The target was twitching motility protein PilT from Actinomycetes, possibly a single domain of it.

Target sequence: MSTIVYDAGALVAAEDGEERMWAIHKRVLARGVAPVVPATVLAEVWRGGRRQHRLGQFVQSCEVEGFSAESARAAGVLLSVAPHGVVDASVVECALRRACPCVTGNRSHLVDLAGTHRINIIDI

Starting minibinder sequence: SEANEEFSRVISEVAAILKNPNMTYEQKMEAADEAFDKMDAIYDAADEEDEEEDDEEEQKVLNEMEELEKLYKKVLLKPAQ

A model of the two together, with the target as the first chain:
Amino acid sequence: MSTIVYDAGALVAAEDGEERMWAIHKRVLARGVAPVVPATVLAEVWRGGRRQHRLGQFVQSCEVEGFSAESARAAGVLLSVAPHGVVDASVVECALRRACPCVTGNRSHLVDLAGTHRINIIDI
Amino acid sequence: SEANEEFSRVISEVAAILKNPNMTYEQKMEAADEAFDKMDAIYDAADEEDEEEDDEEEQKVLNEMEELEKLYKKVLLKPAQ
């Protein structure tokens, strides 16, 4: 089974109402698939309140995935090869573990963290 | 506040559209997009800084937004038929 993982840039694009991100999202849902948002990503962008009304609508149709101890260790290993943040590493870990694409506005960070692993990226 | 009352009005209007079985997926999506633009405009109103209402009023609006999210999710998850 193949889903899709969204990073923080995807959520920011959705929050801003960017047409490309919403078009991707609606197409994914039309296939009967719930996109995955790592909980670390949600924590990075969610502040609450009325200003995030679009983001609330967007995230409601996603699956928010908790950050397990196993995933944390794997993300830590990814961080050993690139000077990026734990949120980006958790996205790469999630996409690699699920063998699924990732939607990101920051391809270079995710490629760095993936190292020799292949990661399929959809740029926004 | 006037901003919170306007938010609640927009929420109620789009919620009624999303519940309407006689409207198509496309009609519901267009109405939702318009409602989200109106919500943005409430914050962008001239001379308006973000105003913290009392906690009770703010929480009421946030609860209404959560109920709207459930309705919108049902529309978004409809089969593409």

All structures and outcomes described here were predicted by computation, and none was measured.

## Candidate 1: D37W and Y72W

In the starting binder, D37 on helix 2 formed a salt bridge with target R54, and Y72 on helix 3 lay against target W22 and Q57. Replacing both with tryptophan gave a poorer predicted binder, so the start remained the working design. No reliable pose emerged. The lost charge pair or the added bulk at either site could have been responsible.

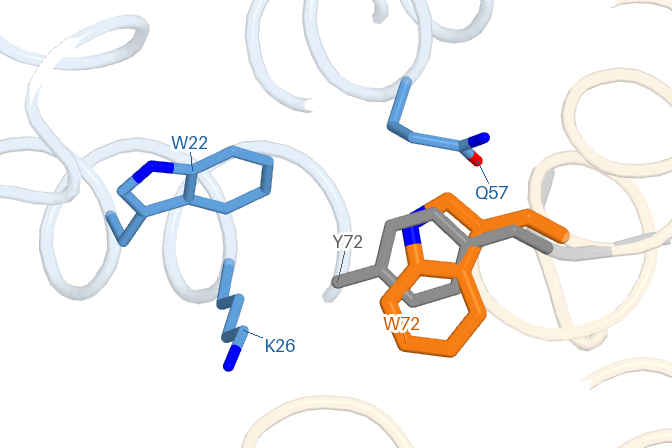
Y72W overlaid on the earlier design's pose, with the old side chain gray, the new one orange and target W22, K26 and Q57 blue. Only one of the repeated predictions is pictured each time, with dashes for its possible hydrogen bonds; only those that persist from model to model count as bonds in the text.

## Candidate 2: F36W

Binder F36, on helix 2, rested against target R54 and Q57. Tryptophan here was predicted to impair binding. The candidate could not be placed with confidence, perhaps because the larger ring did not fit the space that phenylalanine occupied.

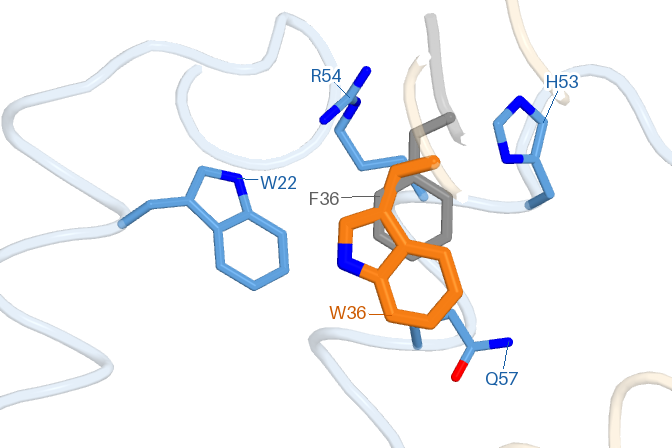
F36W with target W22, H53, R54 and Q57.

## Candidate 3: L68M

L68M changed a helix 3 residue that only grazed target Q57. Predicted binding was sharply reduced, and the pose became uncertain. So slight a contact did not explain the loss, though leucine may have helped hold the binder's own helices together.

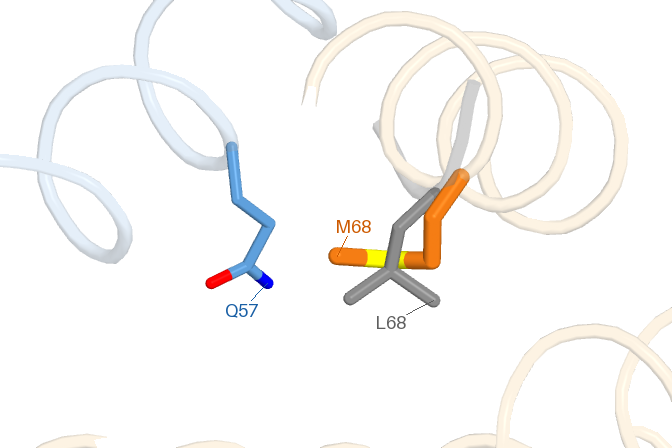
L68M beside target Q57.

## Candidate 4: N4G

On helix 1, binder N4 made a hydrogen bond to target R50. The glycine candidate scored below the working design and had no dependable pose. Glycine lacks the bonding amide and tends to loosen helices, and either effect may have mattered.

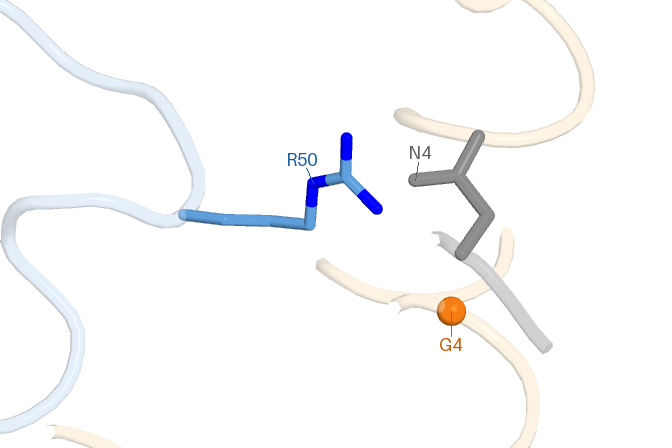
N4G beside target R50.

## Candidate 5: D33E

D33E lengthened an acidic side chain on helix 2 that lightly touched target K26. Predicted binding was essentially unchanged, and the substitution was not kept. E33 formed a salt bridge with target R54, and binder Y43 gained a hydrogen bond to target R51, but binder Y43 and L62 lost their packing against target R50. The gains and losses may have cancelled.

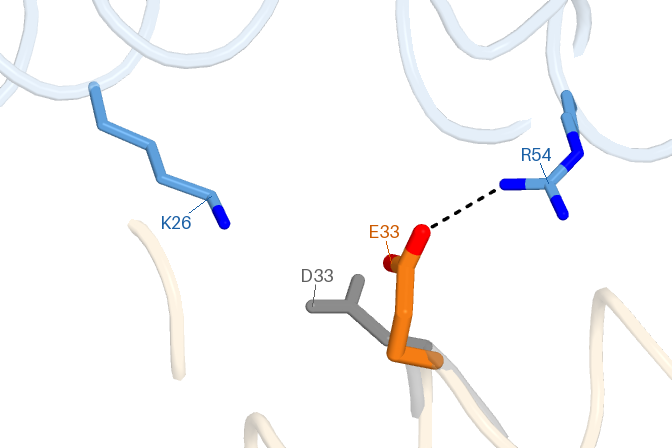
D33E with target K26 and R54.

## Candidate 6: D37F and D40N

Binder D37 and D40, both on helix 2, formed salt bridges with target R54, and D40 also hydrogen-bonded to target H53. Changing them to phenylalanine and asparagine made a much poorer predicted binder with no trustworthy pose. Removing both negative charges beside the arginine was a plausible cause, although the two substitutions were not tested separately.

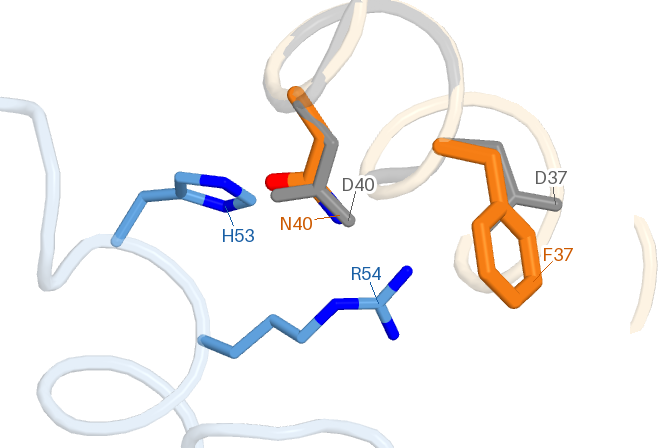
D37F and D40N overlaid on the earlier design's pose, with target H53 and R54.

## Candidate 7: N4K and D50G

N4K replaced the helix 1 hydrogen-bond partner of target R50, while D50G changed a binder loop residue with no consistent target contact. The pair was expected to hurt binding badly, and no clear pose was found. Lysine may have been repelled by the arginine, but the loop substitution could also have contributed.

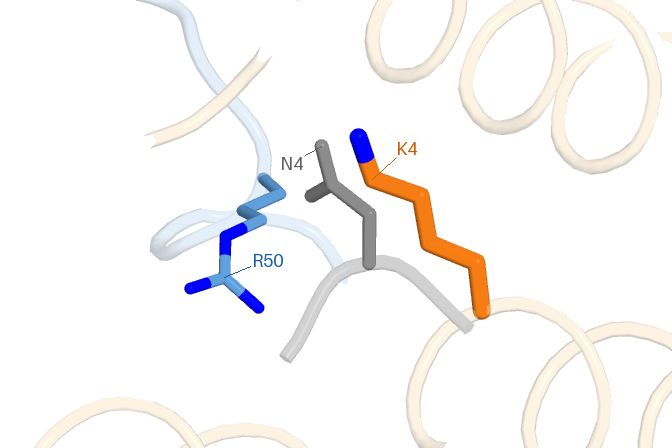
N4K beside target R50.

## Candidate 8: D37P

Proline took the place of binder D37, a salt-bridge partner of target R54. Predicted binding was reduced, and the binder's placement was unresolved. Like the earlier substitutions here, this one removed the charge pair, and proline may also have distorted helix 2.

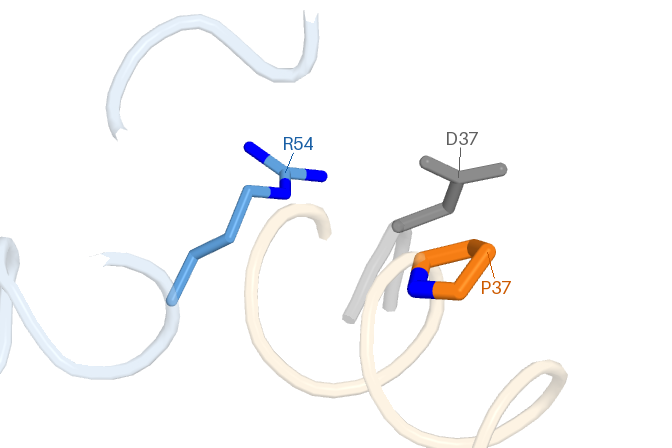
D37P beside target R54.

## Candidate 9: F7I and L76H

Binder F7 on helix 1 leaned on target R50, and binder L76 at the end of helix 3 met target K26 and L29. With isoleucine and histidine in their places, the candidate scored below the working design. It had no convincing pose. Losing a flat ring against arginine or putting a polar ring beside leucine could each have been costly.

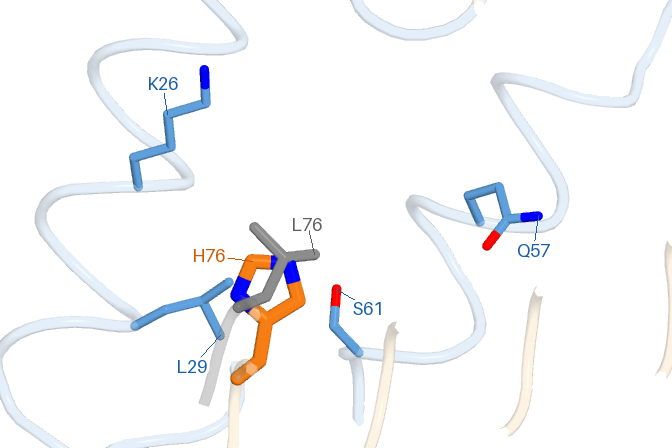
L76H with target K26, L29, Q57 and S61.

## Candidate 10: E69Q and L76A

Both substitutions fell on helix 3, where E69 lay across target G56, Q57 and Q60, and L76 touched target K26 and L29. Together they were predicted to improve binding greatly, and this candidate became the working design.

Q69 kept the same neighbours, while A76 only brushed target L29 and A30. Binder L77 gained packing against target G32 and V33, and binder F36 against target W22, although binder Y72 eased away from target Q57. A neutral amide may have suited the uncharged patch better than a carboxylate, and the small alanine may have let the following loop settle closer. Neither substitution could be credited alone.

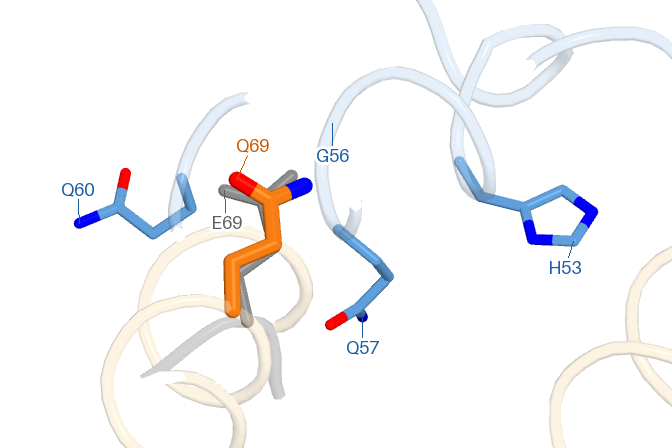
E69Q with target H53, G56, Q57 and Q60.

## Candidate 11: Q69F

Phenylalanine replaced the new binder Q69, which sat against target G56, Q57 and Q60. This candidate scored far below the working design and yielded no reliable pose. A rigid, nonpolar ring was probably a poor match for a close approach to the target helix between glutamines.

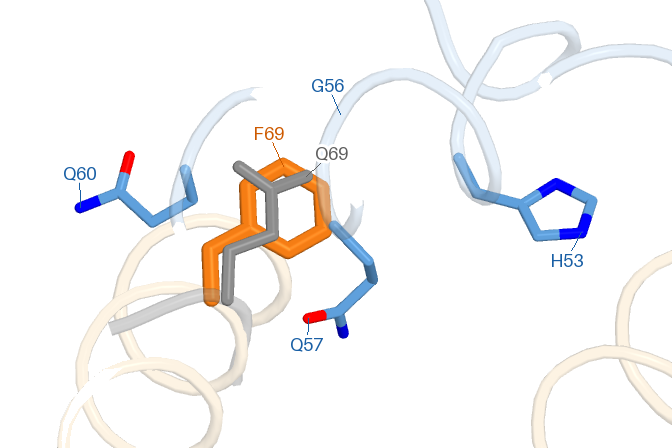
Q69F with target H53, G56, Q57 and Q60.

## Candidate 12: A3S

Binder A3, near the start of helix 1, had no lasting contact with the target. Serine made a better predicted binder and was carried into the working design. S3 hydrogen-bonded to target R50, and binder F7 gained contact with target H53. The small hydroxyl likely helped by giving the arginine another polar partner beside binder N4.

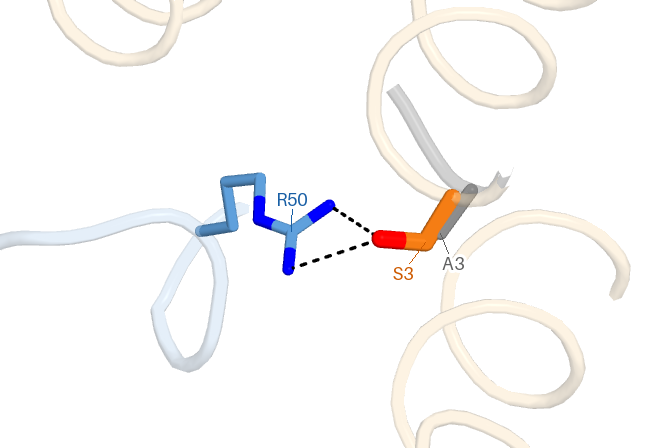
A3S beside target R50.

## Candidate 13: E58D and Y72S

Two helix 3 side chains were shortened: E58, which skimmed target G49 and R50, and Y72, by then only in light contact with target W22, K26 and Q57. The combination was predicted to impair binding severely, leaving the pose in doubt. Those faint contacts did not account for the drop. Tyrosine may have supported the binder's own packing, and aspartate favors helices less than glutamate does.

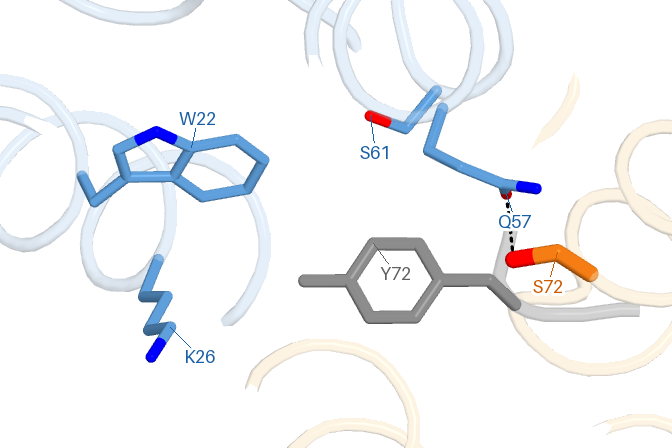
Y72S with target W22, K26, Q57 and S61.

## Candidate 14: Y43V

Binder Y43 on helix 2 lay against target R50 and R51. With valine there, predicted binding was improved, and the substitution joined the working design.

V43 still touched both arginines. Binder S3 added a backbone hydrogen bond to target R50, and binder F36 and Y72 gained packing against target R54 and W22, respectively. Packing was lost between binder F36 and target W22, binder L62 and target R50, and binder L77 and target A34. The smaller side chain may have allowed the whole binder to seat more favorably.

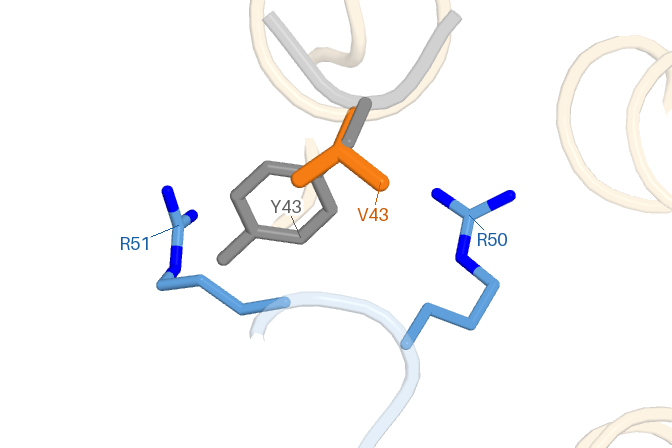
Y43V with target R50 and R51.

## Candidate 15: Q69H

Histidine was tried in place of binder Q69, which still contacted target G56, Q57 and Q60. The substitution was expected to hurt binding and was dropped. Yet H69 kept that packing and added hydrogen bonds to the backbone of target H53 and Q57, while binder Y72 regained packing against target Q57. The contacts did not explain the result. Taken with Q69F, it suggested that a flexible amide fitted here better than a ring.

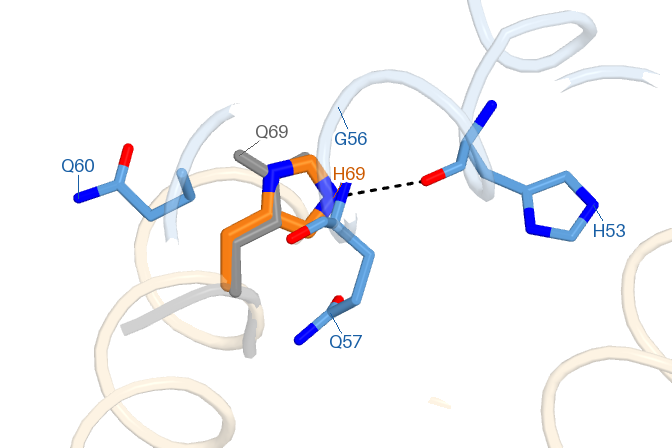
Q69H with target H53, G56, Q57 and Q60.

## Candidate 16: M39F and P79A

Binder M39 on helix 2 pressed against target H53, and binder P79 in the terminal loop grazed target G32. Substituting phenylalanine and alanine gave a far poorer predicted binder, and neither was kept.

F39 still met target H53, and A79 lightly touched target A30. Binder E53 gained a salt bridge with target R50, and binder L62 and K70 gained packing against target R50 and Q60, respectively. However, target R50 lost its bond to the binder's S3 backbone and its packing with binder M65, and target K26 lost binder M29. A bulkier ring or a looser tail may have shifted the binder unfavorably.

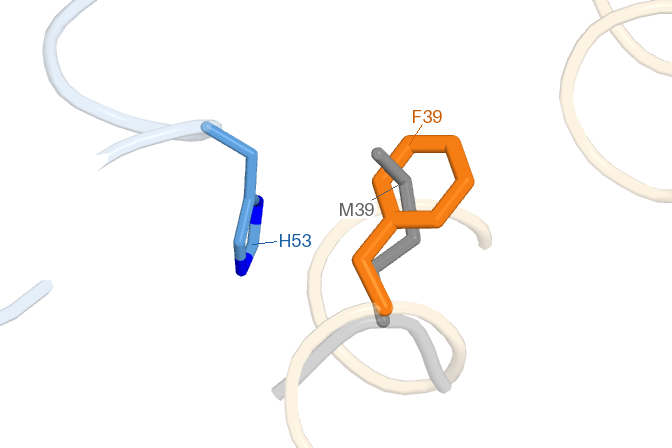
M39F beside target H53.

## The resulting design and what the predictions favored

Candidate 14 was the best design overall. It carried A3S, Y43V, E69Q and L76A, scored far above the start and had a confidently modelled interface.

Final sequence: SESNEEFSRVISEVAAILKNPNMTYEQKMEAADEAFDKMDAIVDAADEEDEEEDDEEEQKVLNEMEELQKLYKKVALKPAQ

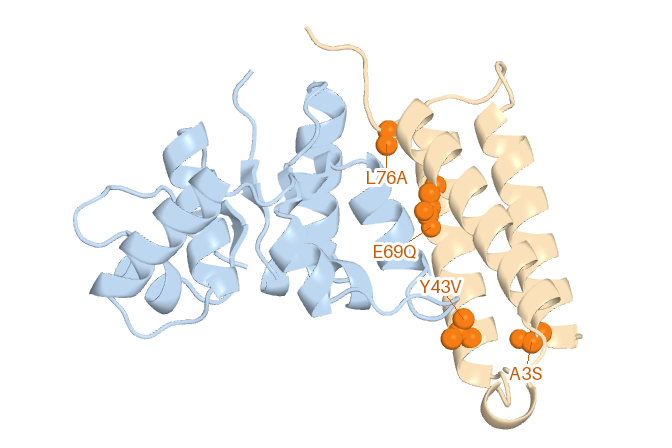
The final complex, with the target pale blue, the binder pale orange and the side chains that differ from the start as orange spheres.

The predictions favored a binder that gave target R50 and R54 both polar partners and nonpolar cover. Around target R50, this meant small hydrogen-bonding side chains at binder S3 and N4, backed by hydrophobic F7, V43, V61 and M65. Around target R54, it meant acids at binder D37 and D40, with phenylalanine rather than tryptophan at 36. Target H53 was met by binder F7, M39, D40 and M65.

Farther along, the favored binder placed glutamine at 69 against target G56, Q57 and Q60, leucine at 68 beside target Q57, and tyrosine at 72 against target W22. Binder M29 and D33 engaged target K26, while binder L77 and K78 held the patch around target L29. Alanine at 76 belonged to this arrangement, though it was introduced only together with E69Q.

The predictions argued against rings at binder position 69, methionine at 68, glycine at 4 and proline at 37. On the weaker evidence of paired substitutions, they also disfavored neutralizing both acids facing target R54, placing lysine beside target R50, and putting serine at binder position 72 or phenylalanine at 39. An added salt bridge or hydrogen bond was not enough to ensure better predicted binding, so each had to be weighed against changes across the rest of the interface.